The starting design is a nanobody (VHH) modelled against a DUF1444 domain-containing protein from Chloroflexales, with its three CDR loops spread over a helix, several strands and nearby loops. Every structure and binding outcome here is computed, with nothing measured.

Target sequence: MREYPIFDELRQRVYPMLKPIQLLVAVRERKLPMIVYRPFLADLIITYVIDEQASIAYLNEDHLERWELAEHDLHTTAIDNLRERTEEKTSYTIAGEGASRLLIYNTLDGFDATRLLLPKLLERHRIDFPGQIVIGIPNRDFLIAFSDADREILTNIAHQIQLDAAQRDHGLTDQLFTLRGGQIREYEWE

Starting design: QVQLVESGGALVQPGGSLRLSCAASGFNFGFSIMRWYRQAPGKEREWVAGIIVVAGITKYEDSVKGRFTISRDDARNTVYLQMNSLKPEDTAVYYCAKTDLSQPPGSPEYWGQGTQVTVSS

Here is the predicted structure of the unmutated complex.
């Protein structure tokens, strides 16, 4: 039996995961092989993980070398797996209406916030939100989409996102995002 | 463990006021919908008021609009129902309920034990 599985054995269980950039400091301090990552917005990075049901394992540069796998191919595989999982198995919650409409990914599968990396799927909901669609990912297990059409509602949700990012396990960011030109961008207050 | 504890129910005269409290724990209060229901003797439980906590958006059943106000205290994870201009038909057991928007759909629904409000001269 091999010490490491081959990539084809793991391919279906590879997913992206958004993490704070501070994870790189921890890897460096432990003198481990550097994890595979891409910079993202808001001091976040995209990492790549193997989903093992009870745990996750980060992919590192040694895995790419052993598998002779290009980083781009890892990224594409991971994103495609998350998209397929989201389309086939993932529900979302709707609450409120009009300017108070909320759309929430809250499955607790470890990838709720990481669905921010699926702008095409998020875009299909855009027409349901007056003004700009605004998206928060205060922690790993929560993605919330809402509207900026009502300033008081926007301010209240942004404040709660700030609190959750600071207080909850697996905190990510209090930065807000939006869809512009089919892509995720940082949301700018007016 | 999810817990909802209602308090503040009492006997009051018509035209009086009461403030009910629902202390909440064991779930993401900020990203929840909190509701008050009531059940009068021999009647079905009916919705009274609700708040989407994070958005601060409130809704009321028509017969209580202008008399009842739902509010929250995020620091204490508590929802209030301020009841003014009370009428005999407001007599009921009042229940607090929650929907935790940070949990998957179909999660168990939780109710408090209720608090009795009696409006009688």
């Amino acid at each position: 039996m091999r010490e490491y599985p081959i990539f084809d054995e793991l391919r279906q269980r590879v997913y992206p995961m958004l993490k704070p950039i501070q994870l790189l400091v921890a890897v460096r301090e432990r003198k481990l092989p550097m994890i595979v990552y891409r910079p993202f917005l808001a001091d976040l990075i995209i990492t790549y993980v193997i989903d093992e049901q009870a745990s996750i394992a980060y992919l590192n540069e040694d895995h790419l070398e052993r598998w002779e796998l290009a980083e781009h191919d890892l990224h594409t595989t991971a994103i495609d797996n998350l998209r397929e999982r989201t389309e086939e198995k993932t529900s979302y919650t709707i609450a409120g209406e009009g300017a108070s409409r909320l759309l929430i990914y809250n499955t607790l599968d470890g990838f709720d916030a990481t669905r921010l990396l699926l702008p095409k799927l998020l875009e299909r909901h855009r027409i349901d939100f007056p003004g700009q669609i605004v998206i928060g990912i205060p922690n790993r297990d929560f993605l919330i989409a809402f509207s900026d059409a009502d300033r008081e509602i926007l301010t209240n949700i942004a404040h709660q996102i700030q609190l959750d990012a600071a207080q909850r396990d697996h905190g990510l960011t209090d930065q807000l995002f939006t869809l512009r030109g089919g892509q995720i961008r940082e949301y700018e207050w007016e | 463990q999810v817990q909802l504890v209602e308090s503040g129910g009492a006997l009051v005269q018509p035209g009086g006021s009461l403030r009910l409290s629902c202390a909440a724990s064991g779930f993401n209060f900020g990203f929840s919908i909190m509701r008050w229901y009531r059940q009068a003797p021999g009647k079905e439980r009916e919705w009274v008021a609700g708040i989407i906590v994070v958005a601060g958006i409130t809704k009321y059943e028509d017969s209580v609009k202008g008399r009842f106000t739902i509010s929250r205290d995020d620091a204490r994870n508590t929802v209030y129902l301020q009841m003014n201009s009370l009428k005999p038909e407001d007599t009921a057991v009042y229940y607090c309920a929650k929907t935790d928007l940070s949990q998957p759909p179909g999660s168990p629904e939780y109710w408090g034990q209720g608090t009795q409000v009696t409006v009688s001269s």

Numbering is sequential along each chain and follows no antibody scheme. In CDR1, F31 rests on a partly hydrophobic patch around target F142, while N28 hydrogen-bonds to target D164. In CDR2, V54 and I57 lean on the target helix, and K59 forms a salt bridge with target E97. CDR3 lays residues 101 to 104 around target N106, holding it through two backbone hydrogen bonds.

## Candidate 1: N28D and F31M

These mutations replace N28, the partner of target D164, and F31, which touches target F142, I144, Q160 and D164. The result is a far poorer predicted binder, with no reliable pose. An aspartate may repel D164, and methionine may cover the patch less well than a ring, but the effects cannot be separated.

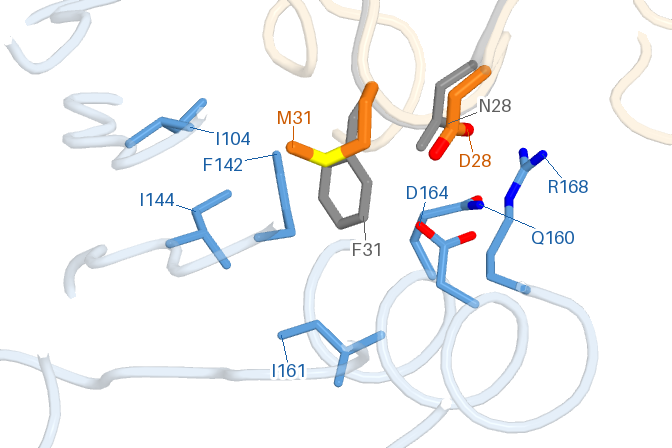
N28D and F31M on the earlier pose, with old side chains gray, new ones orange and target residues, including F142 and D164, blue. The close-ups each come from a single predicted structure, whose polar contacts are dashed; the description keeps to bonds found in a majority of the models.

## Candidate 2: Q103R

Binder Q103 makes a backbone hydrogen bond to target N106. With arginine there, the nanobody is a poorer predicted binder and its placement is uncertain. Arginine has the same backbone groups, so that bond alone does not explain the loss.

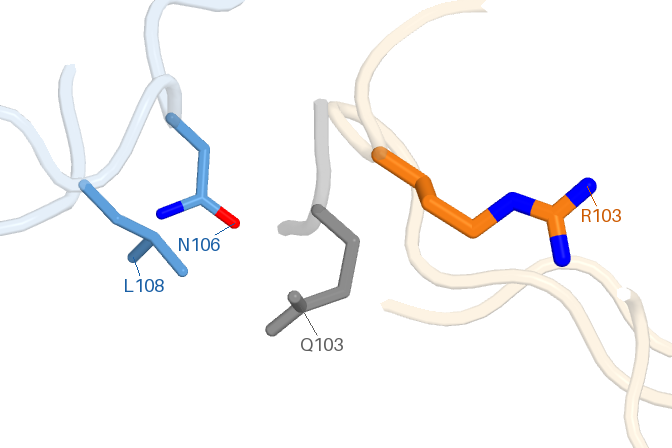
Q103R beside target N106 and L108.

## Candidate 3: F31V

F31V puts a small branched side chain where the ring meets target F142, I144, Q160 and D164. This gives a far poorer predicted binder that lacks a dependable pose. Valine is also hydrophobic, so the ring's reach and flat shape probably matter.

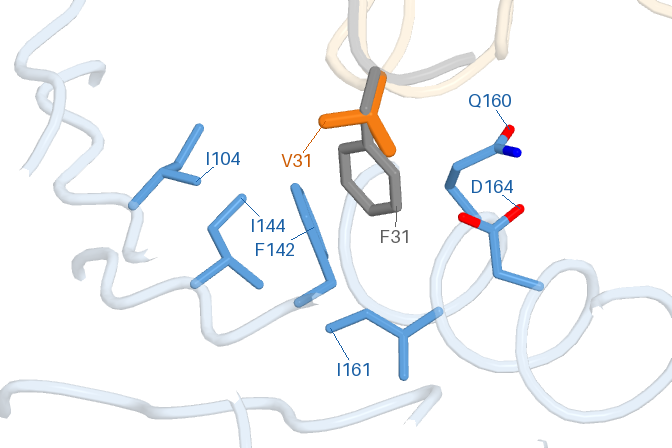
F31V on the earlier pose, near target F142, I144 and Q160.

## Candidate 4: Q103G

Q103G removes the side chain from a residue whose backbone bonds to target N106. The candidate is a poorer predicted binder than the start, without a clear docking position. Since arginine also loses ground, glutamine may help shape this loop.

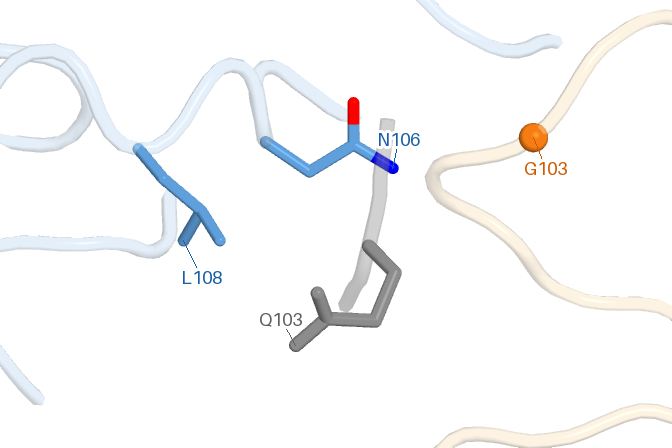
Q103G on the earlier pose, by target N106 and L108.

## Candidate 5: N28Y

Tyrosine replaces the small amide that hydrogen-bonds to target D164. A poorer predicted binder results, and its contacts cannot be assigned reliably. The ring may be too bulky for this polar edge of the site.

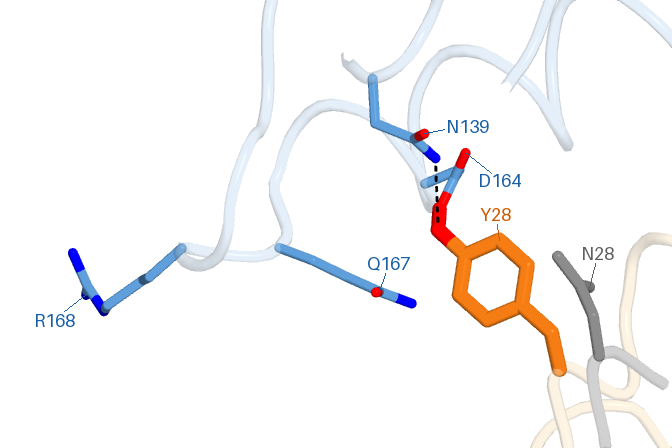
N28Y near target D164, Q167 and R168.

## Candidate 6: P104R

Binder P104, which lies against target T107 and L108, becomes arginine. This makes a poorer predicted binder with no settled pose. A flexible, charged chain may be a weak substitute for a ring's nonpolar surface.

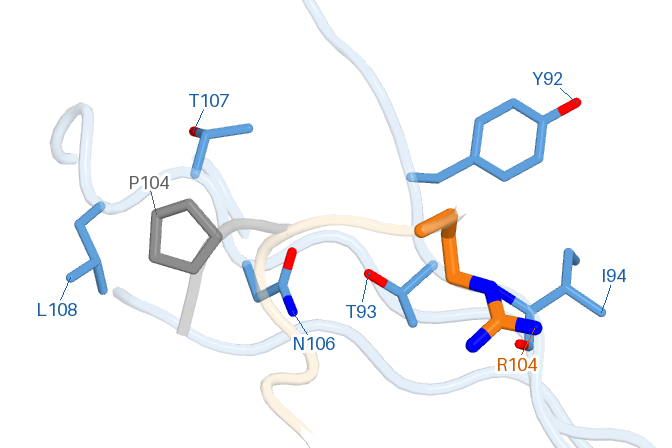
P104R on the earlier pose, near target T93, T107 and L108.

## Candidate 7: G30D and L101N

Binder G30 only grazes target Q160, whereas L101 sits on target A95 and I104 and bonds through its backbone to N106. Changing both yields a far poorer predicted binder, which cannot be placed with confidence. Asparagine probably suits the hydrophobic strand surface badly, though the added charge at position 30 could contribute.

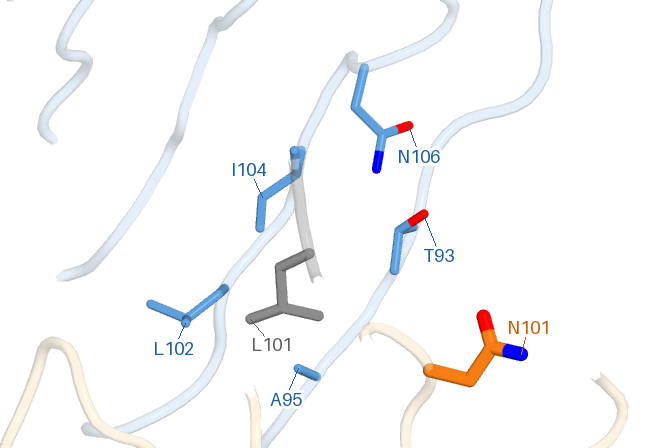
L101N on the earlier pose, facing target A95, I104 and N106.

## Candidate 8: G56K and L101V

G56K adds a lysine at a position without lasting target contact, and L101V shortens the side chain on target A95 and I104. The pair makes a poorer predicted binder whose pose is unresolved. Valine may fall short of the strands, but losing the CDR2 glycine may also matter.

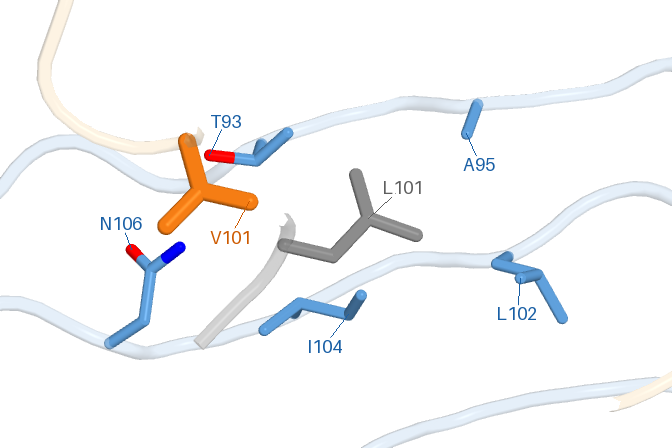
L101V on the earlier pose, facing target A95 and I104.

## Candidate 9: L101Q

Here the leucine on target A95 and I104 changes alone, to glutamine. Compared with the start, still the best design so far, it is a poorer predicted binder. No trustworthy pose emerges, but all three replacements fit a preference for a nonpolar side chain of leucine's length.

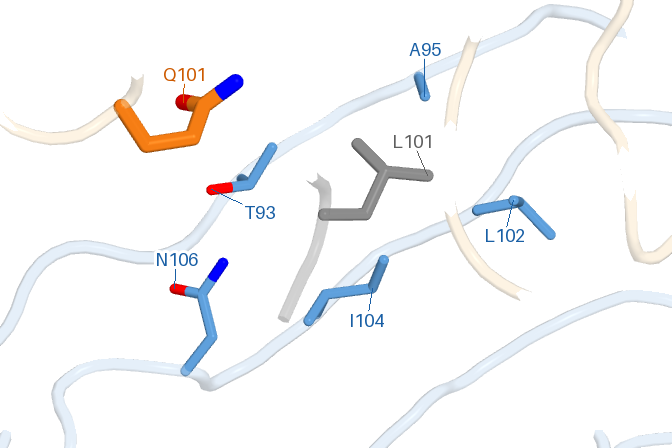
L101Q on the earlier pose, near target A95, L102 and I104.

## Candidate 10: P104W

P104W exchanges the proline against target T107 and L108 for a large aromatic residue. The candidate is a better predicted binder, and the mutation is carried forward.

The pose shifts, and W104 rests on target A95. Binder F31 trades target I144 and Q160 for P138, binder V54 and A55 gain target I144 and I157 respectively, and binder I57 leaves target I153. The gain may come from the indole covering nonpolar strand surface, or from the wider rearrangement.

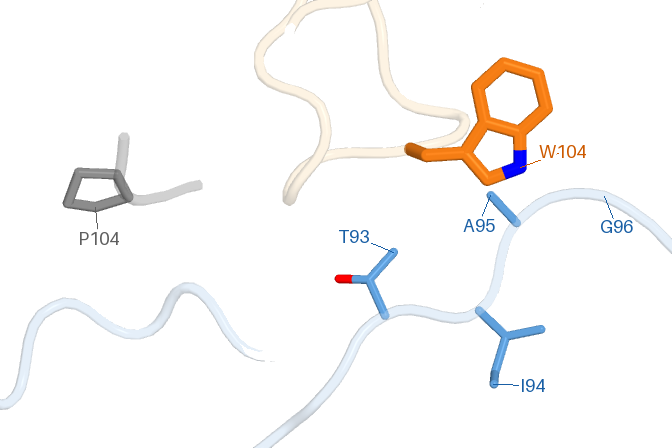
P104W near target T93 and A95, with the old binder laid onto the new pose.

## Candidate 11: S102R

In the W104 design, binder S102 touches target N106 and makes a backbone hydrogen bond to target T93. Arginine here produces a better predicted binder, which becomes the best design so far.

The pose moves again. R102 lies along target F142, forms a salt bridge with D164 and hydrogen-bonds to Q167, while its backbone bonds to N106. Arginine plausibly fits because its long stem can cross the aromatic ring and bring a positive charge to the acid beyond. Binder N28 switches from target D164 to Q160. Binder F31 exchanges target P138 for Q160, and binder V54 exchanges target I144 for N156.

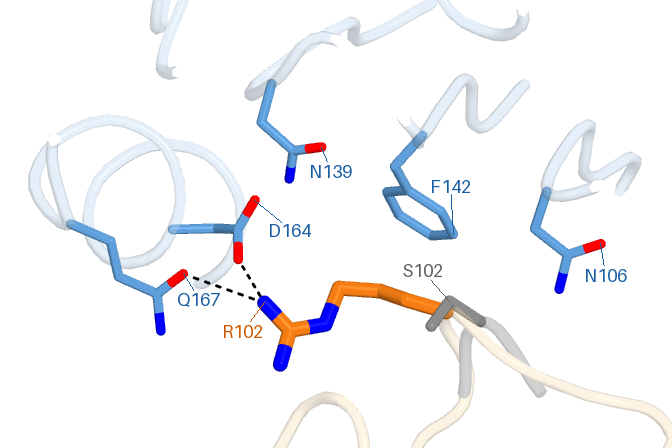
S102R with target F142, D164 and Q167, the old binder overlaid on the new pose.

## Candidate 12: Q103T

Binder Q103, now only brushing target N106, becomes threonine. The candidate is about as good a predicted binder as the best design so far, and glutamine stays. Threonine makes the same faint contact, suggesting that this side chain matters little in this pose.

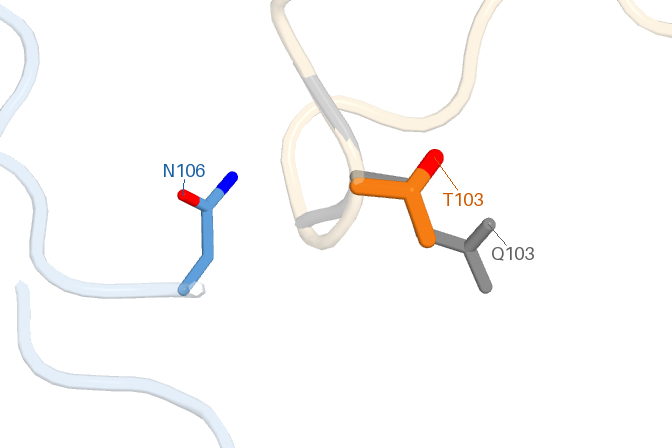
Q103T next to target N106.

## Candidate 13: N28T and W104P

N28T replaces the hydrogen-bond partner of target Q160. W104P restores proline where tryptophan touches target T93 and A95 and bonds through its backbone to N106. Together they give a far better predicted binder, and both are kept.

T28 has no persistent target contact, and P104 sits on target L108. The backbone bond to target N106 passes from binder R102 to Q103, and binder L101 gains target F142. With R102 present, proline may hold CDR3 in a more suitable shape than tryptophan does, although neither mutation can be credited alone.

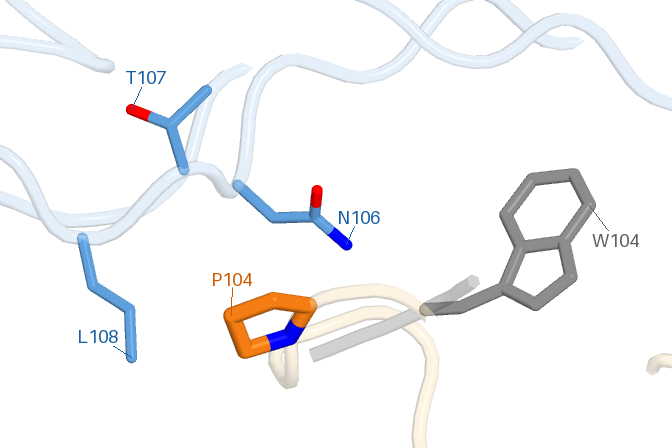
W104P by target N106, T107 and L108, the old binder overlaid on the new pose.

## Candidate 14: V54P

Binder V54 nestles against N156, I157 and Q160 on the target helix. Swapping it for proline leaves a poorer predicted binder, so valine stays.

P54 touches target L102 and has a modelled backbone-to-backbone hydrogen bond with I157. Binder A55 loses target L102, and binder I57 loses target A95 and G96. Binder F31, I57 and D74 gain contacts with target D164, I153 and Q160 respectively. Proline may reshape CDR2, giving up packing on the strands that the new helix contacts do not replace.

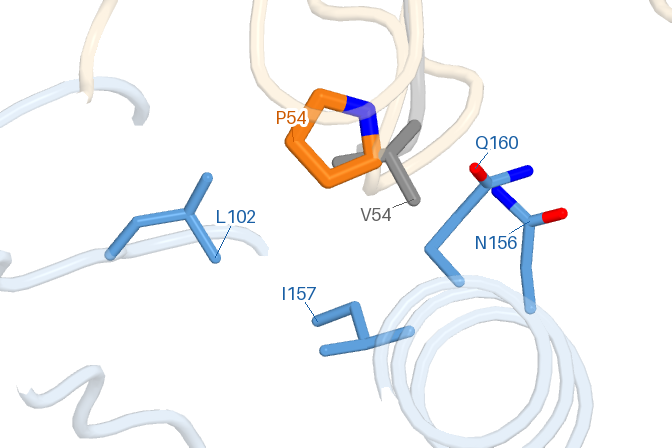
V54P among target L102, N156, I157 and Q160.

## Candidate 15: G30S and P105Y

Both mutations fall at the rim, where G30 skims target Q160 and P105 skims target T93 and N106. The candidate is a far poorer predicted binder, with no convincing pose. Such light contacts do not explain the drop, but either the glycine or the proline may support its loop's conformation.

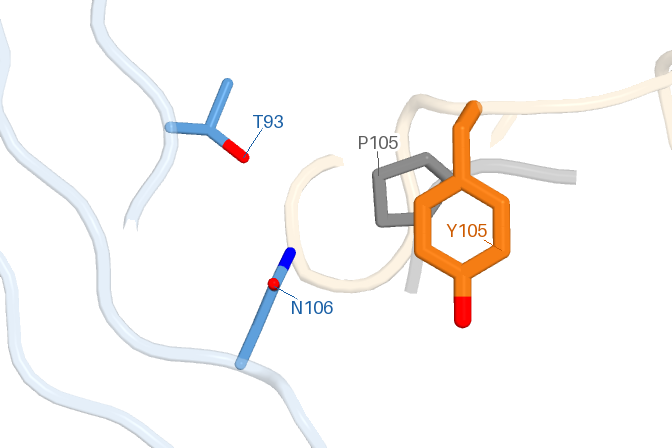
P105Y on the earlier pose, near target T93 and N106.

## The resulting design

Candidate 13 is the best overall and a far better predicted binder than the start. With position 104 back to proline, it differs from the start only by N28T and S102R.

Final design: QVQLVESGGALVQPGGSLRLSCAASGFTFGFSIMRWYRQAPGKEREWVAGIIVVAGITKYEDSVKGRFTISRDDARNTVYLQMNSLKPEDTAVYYCAKTDLRQPPGSPEYWGQGTQVTVSS

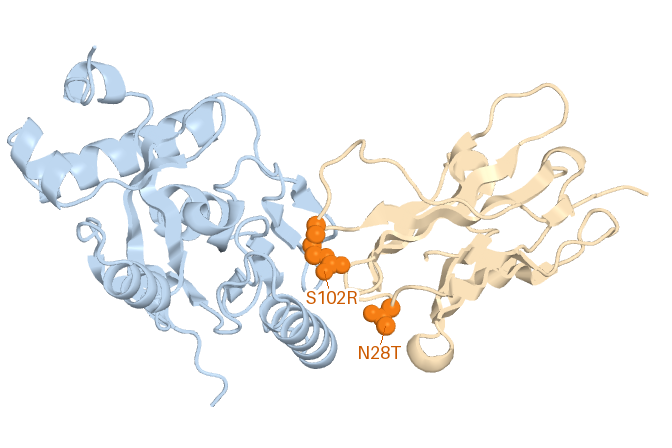
The final complex, with the target pale blue, the binder pale orange and the N28T and S102R side chains as orange spheres.

## What this target wants

The predictions favor a hydrophobic footprint across the target's helix and strands, with one well-placed positive charge. In the confidently modelled final interface, binder F31 supplies an aromatic ring for target F142, Q160 and I161. CDR2 contributes aliphatic side chains, with V54 on the helix and A55 and I57 around target L102. In CDR3, L101 covers target I104 and F142, R102 reaches across target F142 to pair with D164, and P104 meets target L108. The backbones of L101 and Q103 hold target N106.

The predictions disfavor shrinking binder F31, making L101 polar, and placing tyrosine at 28, proline at 54, arginine or glycine at 103, or arginine at 104. Binder G30 and P105 are safest left alone, though that evidence comes only from paired mutations. Position 28 needs no direct contact, and the preferred ring at 104 appears to depend on the rest of the design, with proline favored alongside T28 and R102.